# Sequential Replacements in a 65-Residue Minibinder Against a DUF4376 Domain-Containing Protein

The target was a DUF4376 domain-containing protein from Pseudomonadota.

Target sequence: MQHYATASGDVWAFEDDVLVSSVAGTLVFTAPDGAVLQTPSDLTPFTPPPVDLSVVRNIKWDAIKAERDRRKAGGFKVGALWFHSDADSRIQHLGLKDKARDQLAAGGAMADNLTILGQPVKWKTMDGSLATITAQLAFDIVAAAGDLDARLFAIAETHRAAMEAAADPAAYDFSAGWPETFGG

Starting binder sequence: SIAEQLFELAKEYAKNIKYPGTKDFPEAVVKEVFVPFDLEGVVESFGITDEEYDEMIEKLRKELQ

Backbone model:
Amino acid sequence: MQHYATASGDVWAFEDDVLVSSVAGTLVFTAPDGAVLQTPSDLTPFTPPPVDLSVVRNIKWDAIKAERDRRKAGGFKVGALWFHSDADSRIQHLGLKDKARDQLAAGGAMADNLTILGQPVKWKTMDGSLATITAQLAFDIVAAAGDLDARLFAIAETHRAAMEAAADPAAYDFSAGWPETFGG
Amino acid sequence: SIAEQLFELAKEYAKNIKYPGTKDFPEAVVKEVFVPFDLEGVVESFGITDEEYDEMIEKLRKELQ
Repeated sequence: MQHYATASGDVWAFEDDVLVSSVAGTLVFTAPDGAVLQTPSDLTPFTPPPVDLSVVRNIKWDAIKAERDRRKAGGFKVGALWFHSDADSRIQHLGLKDKARDQLAAGGAMADNLTILGQPVKWKTMDGSLATITAQLAFDIVAAAGDLDARLFAIAETHRAAMEAAADPAAYDFSAGWPETFGG
Repeated sequence: SIAEQLFELAKEYAKNIKYPGTKDFPEAVVKEVFVPFDLEGVVESFGITDEEYDEMIEKLRKELQ
């Protein structure tokens, strides 16, 4: 938009396609349809003050947190396998770890498959494949989910600090440093 | 939310402006407020859905009537 102010400080804004001309030293504003707009006679060009930096920083911090939270649900790797990282999946991962502990307490080994009702536990990974879950893999899944969360927290806090130190926080680019997500 | 914060900025900007324009003022205001954040047109970059954007425009329109 184009901005103008009266001598008293009242601010007027016009669309970019409003024609501004000078007639006898007075600015005349003409709509695209040719209508002359009714305006004060003392309008001169005005540059609006910038938005409060505290507001800018708060909005950027919320955007950084949204990126962190998106990646928190974007999956994580254990070896070559991608596991879901949504809240329901994380609860189910704890159930796998509890089953692994019970099997070890009963004399099982870390390399043993988890079984429920006599059947090996098969887990659907993010690429749609079925993984056989060993006791070791159940522990590794829970550990990798925690490692993801710790990394995401640290990366977000690093971006926050850099954004708040930036001369132009509104233009701060927080796209770098995040862990990969499934499919990109 | 980011949409709520941008709406409050848009409302504050529009409150202090006289606008005799012939185009959709609420949309023009929201676009102007987005310029400093480099947020224009890319919902995925800022986590704002098309529905949230349209709701912000209609909410601002009601405020400015």

Binding was never measured here; the structures and the outcomes alike were computed by a structure prediction model.

1. Trial 1 made one replacement in the starting design, Lys23→Arg, in a binder loop. The variant ranked about the same, so the starting design remained the best design so far. Lys23 had packed on the target's Glu15 and formed a salt bridge with the target's Asp17. Arg23 still packed on Glu15 but paired with that residue instead. Both side chains are positively charged, and this stretch of the target offers two acids, which probably explains why the exchange was neutral. Elsewhere, the binder's Phe37 lost its packing on the target's Val56 and Ile59, while the binder's Phe46 gained packing on Ile59 and Lys60.

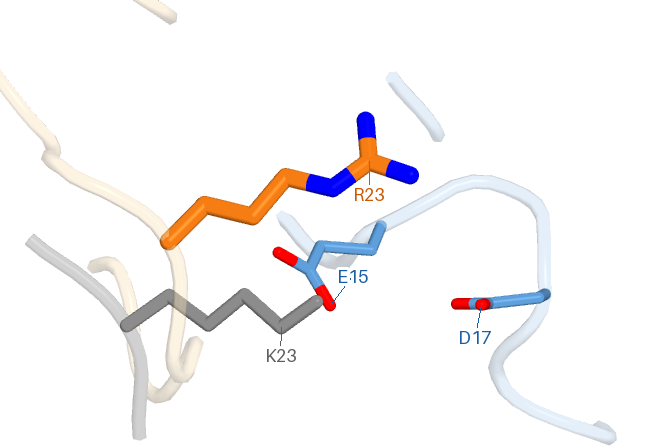
Close-up of Lys23→Arg near target residues Glu15 and Asp17, with the old side chain in gray, the new one in orange and the target's residues in blue. Throughout, dashed lines are the polar contacts of just the one model drawn; the text goes by what most predictions agree on, which may be fewer bonds.

2. Trial 2 combined Leu6→Ile, Leu9→Lys, Ile17→Met and Glu32→Leu. It ranked far lower than the best design so far, which was kept. In that design, Leu6 and Leu9 on the first helix packed on the target's Ile59, with Leu9 also touching Val55. Ile17, in a loop, packed on the target's Val11 and Ala13, and Glu32, on the second helix, packed on Met1 and hydrogen-bonded to its backbone. The model could not place the variant reliably, so no new contacts can be described. A charged lysine facing Val55 and Ile59 is a plausible cost, but the four effects cannot be separated.

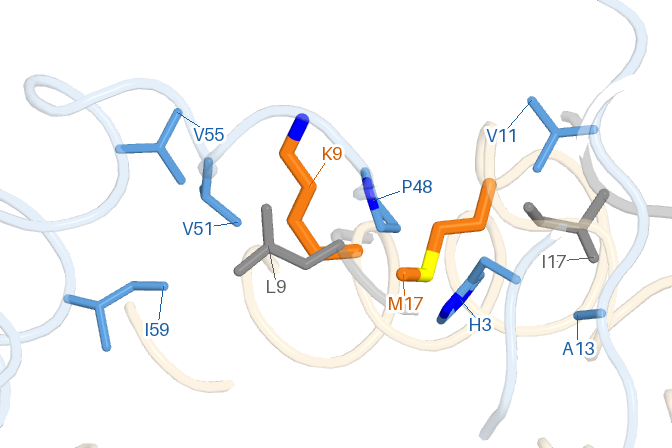
Close-up of Leu9→Lys and Ile17→Met, the variant laid onto the earlier design's pose, with target residues including Val11, Ala13, Val55 and Ile59.

3. Trial 3 combined Tyr13→Asp, Asn16→Ala, Lys18→Arg and Thr22→Ala. Binding was predicted to weaken greatly, and the best design so far was unchanged. Tyr13, on the first helix, had packed on the target's Met1 and hydrogen-bonded to His3. Lys18 had packed on the target's Trp12, while its backbone paired with the backbones of Val11 and Ala13. Asn16 and Thr22 made only light contact with the target. No trustworthy placement emerged for the variant. Asp13 lacks the aromatic ring that had packed on Met1, which may have contributed, though the trial does not isolate it.

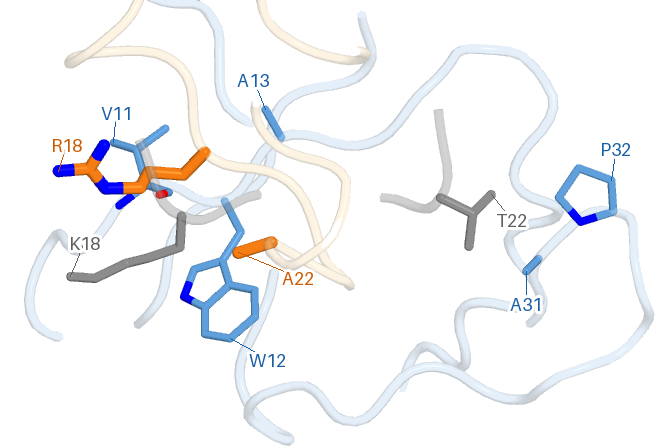
Close-up of Lys18→Arg and Thr22→Ala, the variant laid onto the earlier design's pose, with target residues Val11, Trp12, Ala13, Ala31 and Pro32.

4. Trial 4 combined Leu9→Ile, Pro20→Lys, Ala28→Val and Phe37→Met. The variant ranked far lower, and the best design so far stayed in place. Pro20, in a loop, had packed on the target's Trp12 and Phe14. Phe37, in another loop, had packed on the target's Val56, Ile59 and Ala170, and Leu9 on Val55 and Ile59. Ala28, on the second helix, lay only lightly against Met1 and Glu15. The new binding arrangement was too uncertain to interpret. Three replacements kept a nonpolar side chain; Pro20→Lys put a charge beside two aromatic residues, a possible but unproven cause.

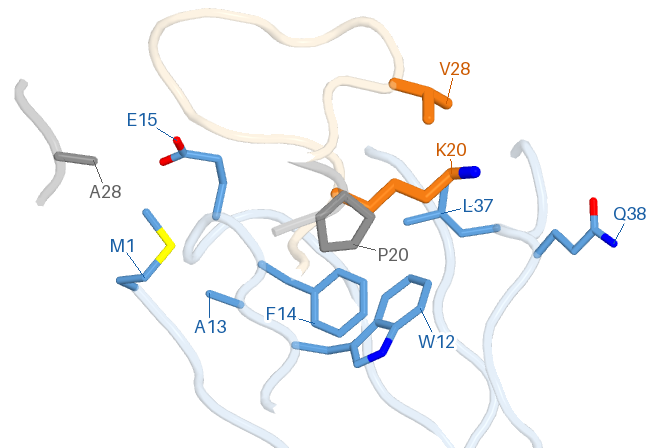
Close-up of Pro20→Lys and Ala28→Val, with target residues including Met1, Trp12, Phe14 and Glu15.

5. Trial 5 combined Leu9→Lys, Tyr13→His, Phe25→Asp and Val29→Thr. It was predicted to weaken binding plainly, and the best design so far was retained. Leu9 and Tyr13 were the main contact residues of the four, Leu9 against the target's Val55 and Ile59, and Tyr13 against Met1 and His3. Phe25 and Val29, on the second helix, made slight contact with Met1. The model gave no dependable position for the altered binder. All four replacements made the side chain more polar, and the loss of nonpolar surface probably mattered, but no single position can be blamed.

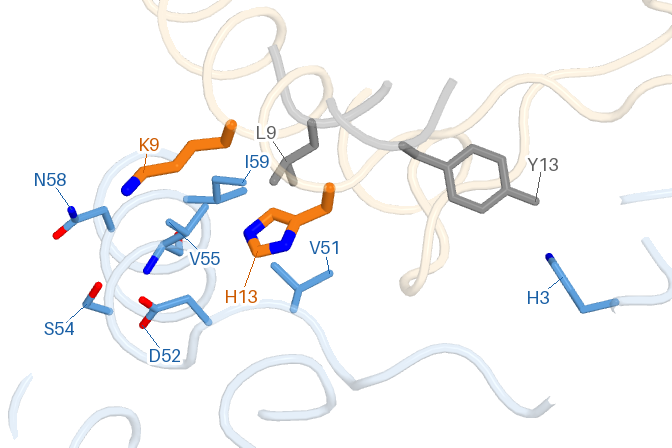
Close-up of Leu9→Lys and Tyr13→His, the variant laid onto the earlier design's pose, with target residues including His3, Val51, Val55 and Ile59.

6. Trial 6 combined Gln5→Glu, Tyr19→Glu, Asp24→Leu and Ala28→Pro. The result ranked far below the best design so far, which was carried forward. Gln5, on the first helix, had packed on the target's Ile59 and hydrogen-bonded to Asp62. Tyr19, in a loop, had packed on Met1, Ala13 and Glu15, with a hydrogen bond to Glu15. Asp24 had no lasting contact with the target, and Ala28 had little. The variant's contacts could not be assigned with any certainty. Both new glutamates faced acidic target residues, so repulsion between like charges is a reasonable suspicion, though the proline and leucine replacements came with them.

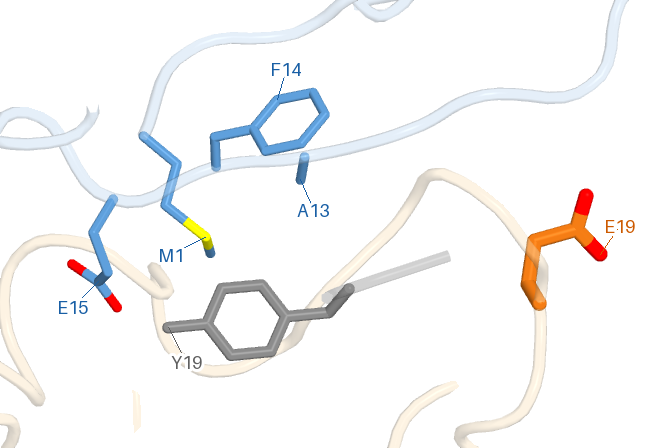
Close-up of Tyr19→Glu, the variant laid onto the earlier design's pose, with target residues Met1, Ala13, Phe14 and Glu15.

7. Trial 7 made a single replacement, Gln5→Leu. Predicted binding weakened greatly, and the best design so far did not change. Gln5 had combined packing on the target's Ile59 with a hydrogen bond to Asp62. Leucine is of similar size and could in principle still pack, but its side chain cannot hydrogen-bond. The loss of that polar partner for Asp62 is the likeliest reason for the drop, although the variant's pose was itself too doubtful to confirm it. Here the effect belongs to one position.

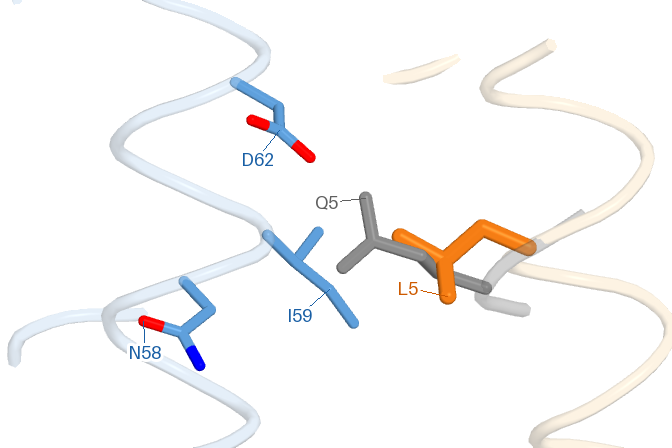
Close-up of Gln5→Leu, with target residues Asn58, Ile59 and Asp62.

8. Trial 8 combined Leu9→Phe, Tyr13→Trp, Asn16→Arg and Phe25→Tyr. This variant was ranked far lower, leaving the best design so far as it was. Leu9 had packed on the target's Val55 and Ile59, and Tyr13 on Met1 with a hydrogen bond to His3; Asn16 and Phe25 had only weak contact, with Val11 and Met1 respectively. No firm pose was predicted. Every replacement brought in a larger side chain, so crowding may have played a part, but the contacts do not show which position was responsible.

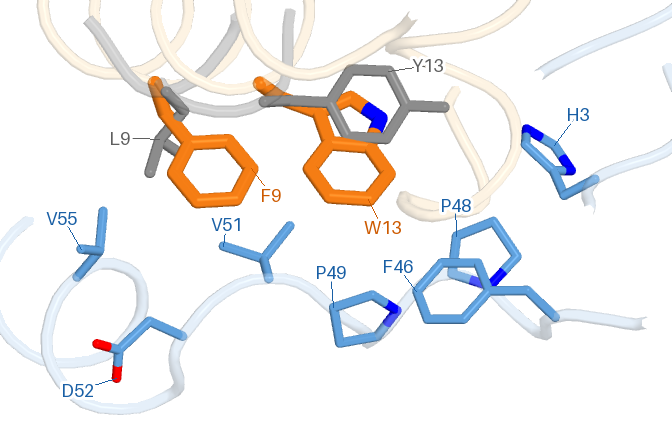
Close-up of Tyr13→Trp and Leu9→Phe, with target residues including His3, Val51, Asp52 and Val55.

9. Trial 9 made a single replacement, Phe37→Leu. It was predicted to strengthen binding and became the best design so far. Phe37 had packed on the target's Val56, Ile59 and Ala170; Leu37 packed instead on Ala170 and Ala171. The binder's Ser45 gained three hydrogen bonds: one from its backbone to Lys60, one from its side chain to Lys60, and one from its side chain to the backbone of Ala170. Tyr13 lost its packing on Met1. The smaller leucine may have let the binder settle closer to this part of the target, which would fit the new contacts of Ser45.

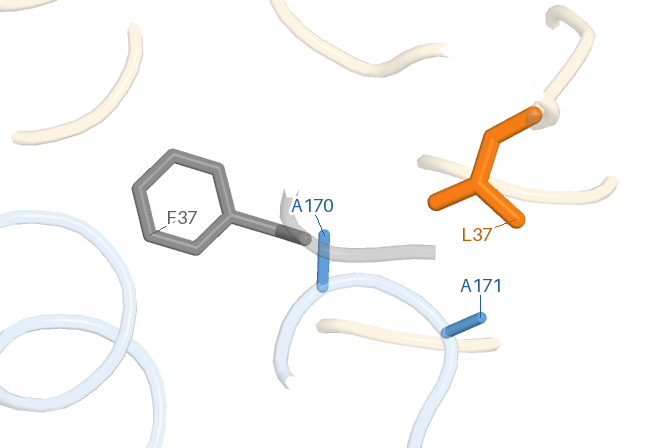
Close-up of Phe37→Leu, the old binder laid onto the new pose, with target residues Ala170 and Ala171.

10. Trial 10 added Ile2→Val, Phe25→Gln, Ala28→Ser and Val35→Gly to that design. The combination ranked higher and became the best design so far. Val2, on the first helix, kept the packing of Ile2 on the target's Asp62 and Ala63. Ser28 packed on Met1 and hydrogen-bonded to Glu15, where Ala28 had made only slight contact with Met1. Position 25 had no steady target contact before or after, and Gly35 gave up a faint touch on Asp168. The backbone hydrogen bond from Lys23 to Glu15 was lost. The hydroxyl of Ser28 offers a polar partner for Glu15 and may have helped, but the gain belongs to the group.

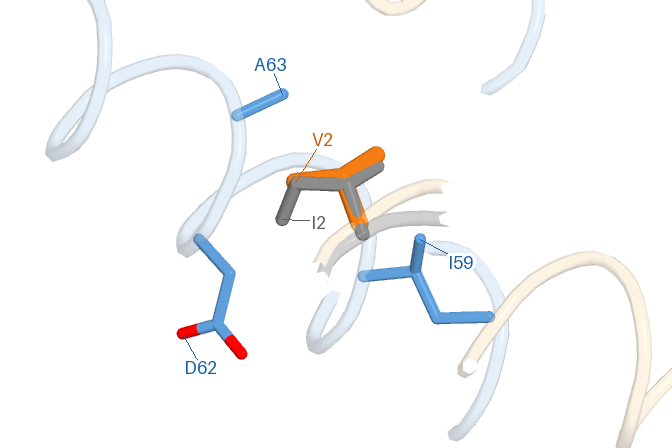
Close-up of Ile2→Val, with target residues Ile59, Asp62 and Ala63.

11. Trial 11 combined Val2→Met, Ser28→Asn, Leu37→Met and Phe46→Ser. It was predicted to weaken binding severely, so the best design so far was kept. Val2 had packed on the target's Asp62 and Ala63, Ser28 on Met1 with its hydrogen bond to Glu15, and Leu37 on Ala170 and Ala171. Phe46, on the third helix, had packed on Ile59, Lys60 and Ala170. The variant's placement was not reliable enough to read. Serine is much smaller than phenylalanine and polar, so lost packing at position 46 is a likely contributor, but it was not tested alone.

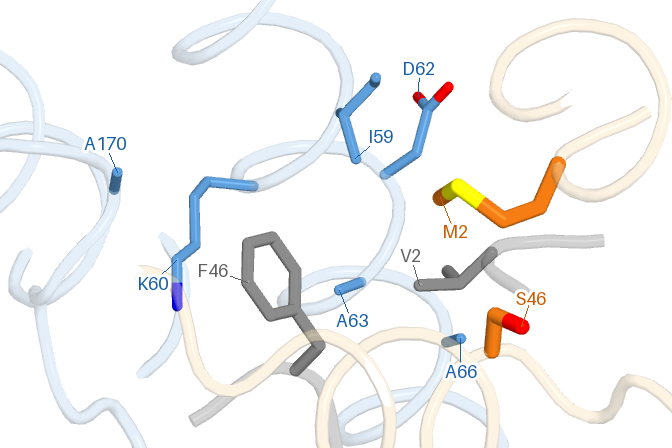
Close-up of Val2→Met and Phe46→Ser, with target residues including Ile59, Lys60, Asp62 and Ala170.

12. Trial 12 made one replacement, Ile57→Lys, on the fourth helix. The variant ranked far lower, and the best design so far stood. Neither Ile57 nor Lys57 had a steady contact with the target. Two losses appeared elsewhere: Thr22 no longer packed on the target's Glu15, and Leu37 no longer packed on Ala170. These seem too few to explain so large a drop, and the contacts give no direct reason for it.

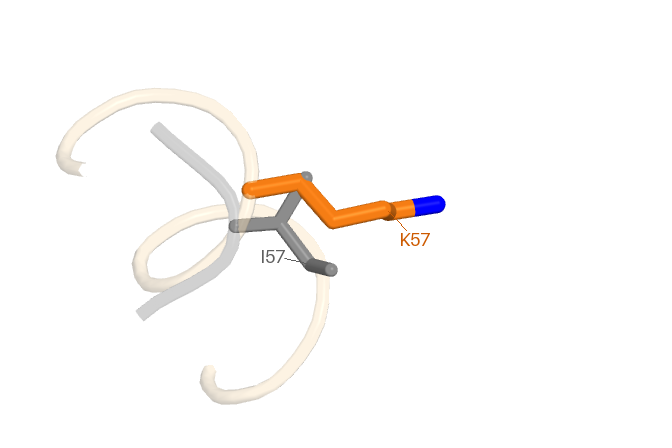
Close-up of Ile57→Lys, with no target residue close enough to be drawn.

13. Trial 13 made one replacement, Leu37→Tyr. It ranked lower, by a plain margin, and the best design so far was unchanged. Leu37 had packed on the target's Ala170 and Ala171, whereas Tyr37 packed on Asp168 alone. The larger, more polar tyrosine probably suited the two small alanines less well than leucine did.

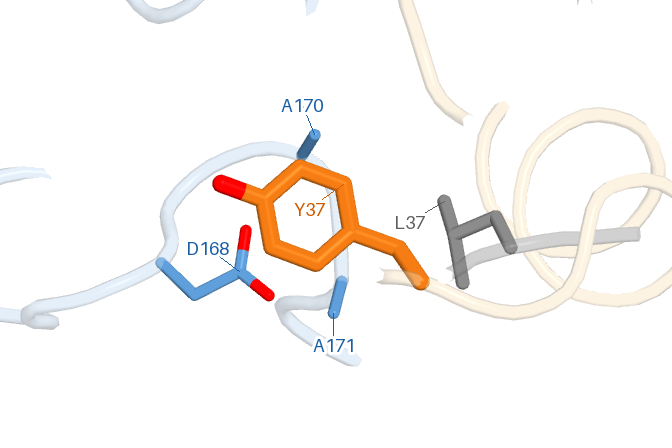
Close-up of Leu37→Tyr, with target residues Asp168, Ala170 and Ala171.

14. Trial 14 made one replacement, Ile17→Leu. Binding was predicted to weaken greatly, and the best design so far was retained. Ile17 had packed on the target's Val11 and Ala13; Leu17 kept only Val11. Leu9 also lost its packing on Val55, Thr22 lost its packing on Glu15, and Ser28 lost its hydrogen bond to Glu15. Isoleucine and leucine are equally nonpolar, so the difference presumably lies in side-chain shape.

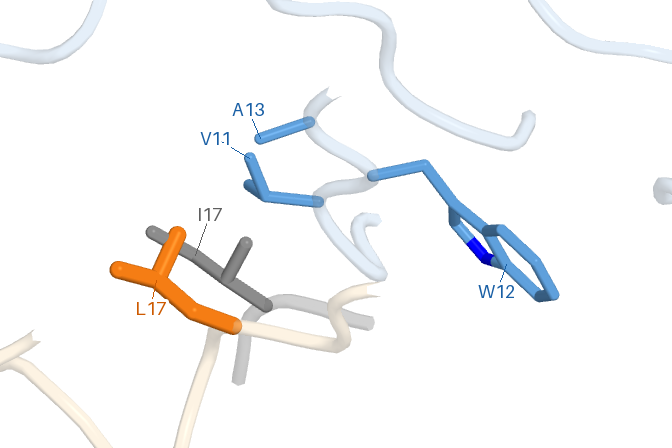
Close-up of Ile17→Leu, with target residues Val11, Trp12 and Ala13.

15. Trial 15 made one replacement, Glu32→Ala. The variant ranked far lower and did not displace the best design so far. Glu32 had packed on the target's Met1 and hydrogen-bonded to His3. Ala32 still packed on Met1, but its side chain cannot form a hydrogen bond, and losing the link to His3 is the likely cost. Tyr19 also lost its packing on Met1.

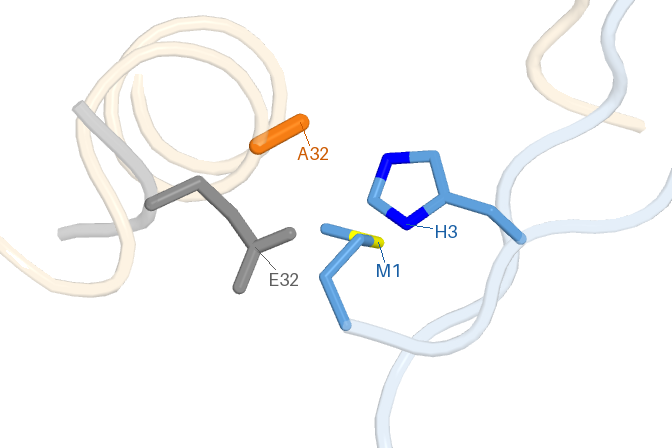
Close-up of Glu32→Ala, with target residues Met1 and His3.

16. Trial 16 made one replacement at the same position, Glu32→Asp. It was predicted to strengthen binding and became the best design so far. Asp32 kept both the packing on the target's Met1 and the hydrogen bond to His3. The neighboring Lys31 gained a salt bridge with the target's Glu15. Some packing was lost: Leu9 on Val55, Thr22 on Glu15 and Val33 on Val51. Aspartate keeps glutamate's negative charge on a shorter side chain, and the added charge pairing at Lys31 may account for the gain.

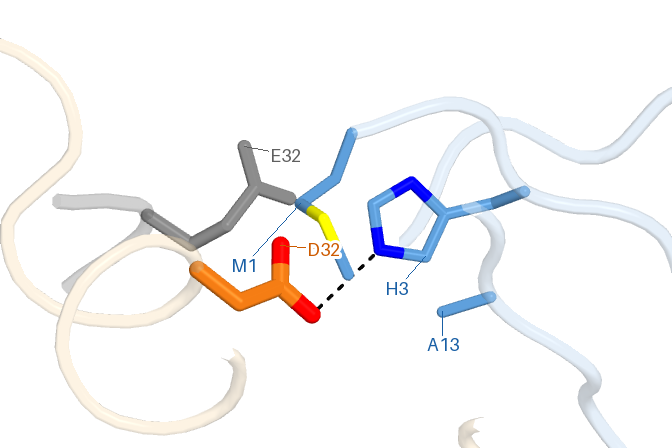
Close-up of Glu32→Asp, with target residues Met1, His3 and Ala13.

17. Trial 17 made one replacement, Tyr19→Lys. It ranked far lower, and the best design so far was kept. Lys19 packed on the target's Met1 and Ala13, just as Tyr19 had, and the only listed loss was the packing of Tyr13 on Val51. The contacts therefore explain little of the drop. Lysine lacks tyrosine's aromatic ring, which may have made its packing less favorable.

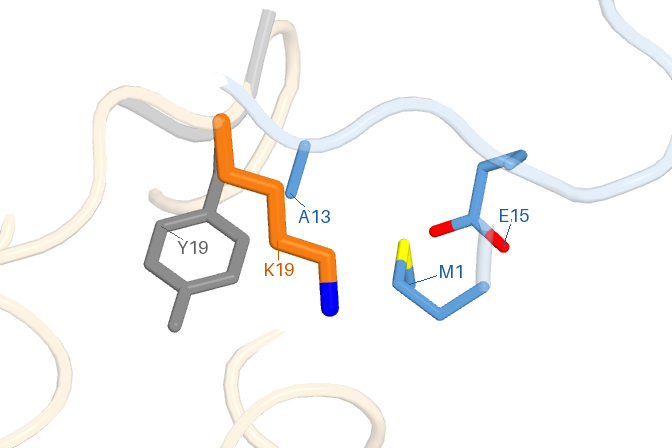
Close-up of Tyr19→Lys, with target residues Met1, Ala13 and Glu15.

18. Trial 18 combined Gln5→Tyr, Ile17→Leu, Pro20→Ile and Leu37→Val. Predicted binding fell sharply, and the best design so far remained in place. Gln5 had packed on the target's Ile59 and hydrogen-bonded to Asp62, Ile17 had packed on Val11, Pro20 on Trp12 and Phe14, and Leu37 on Ala170 and Ala171. The variant had no pose that could be trusted. Ile17→Leu had already been costly alone in an earlier background and may have been so here, but the other three replacements cannot be cleared.

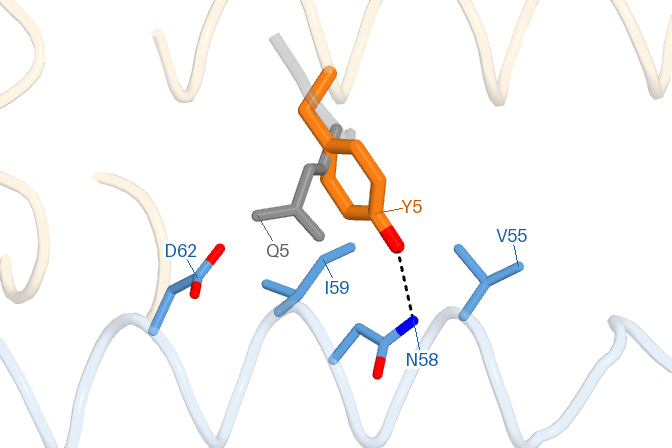
Close-up of Gln5→Tyr, with target residues Val55, Asn58, Ile59 and Asp62.

The overall best was the design from trial 16, which carried Ile2→Val, Phe25→Gln, Ala28→Ser, Glu32→Asp, Val35→Gly and Phe37→Leu relative to the start. It was predicted to bind far better than the starting design, with a confidently modelled interface.

Final binder sequence: SVAEQLFELAKEYAKNIKYPGTKDQPESVVKDVFGPLDLEGVVESFGITDEEYDEMIEKLRKELQ

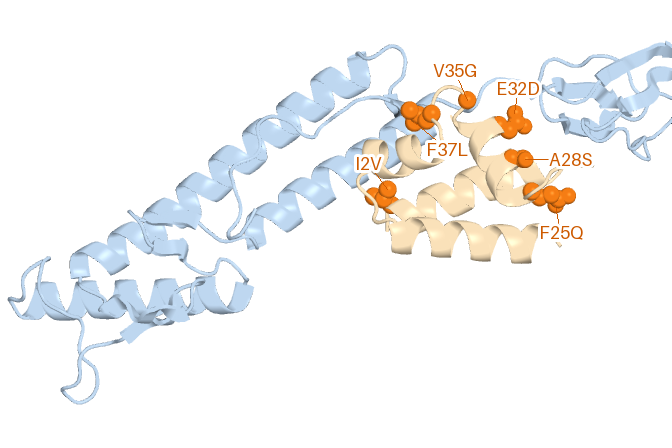
The whole final complex, with the target in pale blue, the binder in pale orange, and the side chains that differ from the start as orange spheres.

**What this target wants from a binder**

The predictions favor a first helix that sets nonpolar side chains against the target's Ile59 and places a hydrogen-bonding one beside Asp62. Gln5 met the second need: leucine failed there alone, and glutamate and tyrosine failed in groups. Leu6 and Leu9 supplied the packing, and every group that changed Leu9 ranked lower, though none isolated it.

In the loop that follows, the predictions favor keeping Ile17 against the target's Val11 and Tyr19 against Met1 and Ala13, since leucine and lysine, respectively, were costly there as single replacements. Pro20, against Trp12 and Phe14, was changed only in groups that failed, so its importance is likely but unproven.

Around the target's Met1, His3 and Glu15, a short acid at position 32 did best, while alanine did badly. Positive charge suits Glu15: Lys31 paired with it in the final design, and lysine and arginine were interchangeable at position 23. Ser28 also hydrogen-bonded to Glu15, but its benefit was never separated from its group.

Against the target's Ala170 and Ala171, position 37 favored leucine over phenylalanine and tyrosine in single replacements; methionine and valine appeared only in groups that failed. Nearby, Ser45 and Phe46 engaged Lys60 and Ala170, and both seem worth keeping, though Ser45 was never varied and Phe46 only within a group.

The changes to avoid are those that remove a hydrogen-bonding group facing Asp62 or His3, or place a bulky side chain against the two alanines. Acidic side chains facing Asp62 or Glu15 are also suspect, on grouped evidence alone. Ile57 is a caution of another kind: it made no steady target contact, yet lysine there was predicted to be very costly, so positions away from the interface also need care.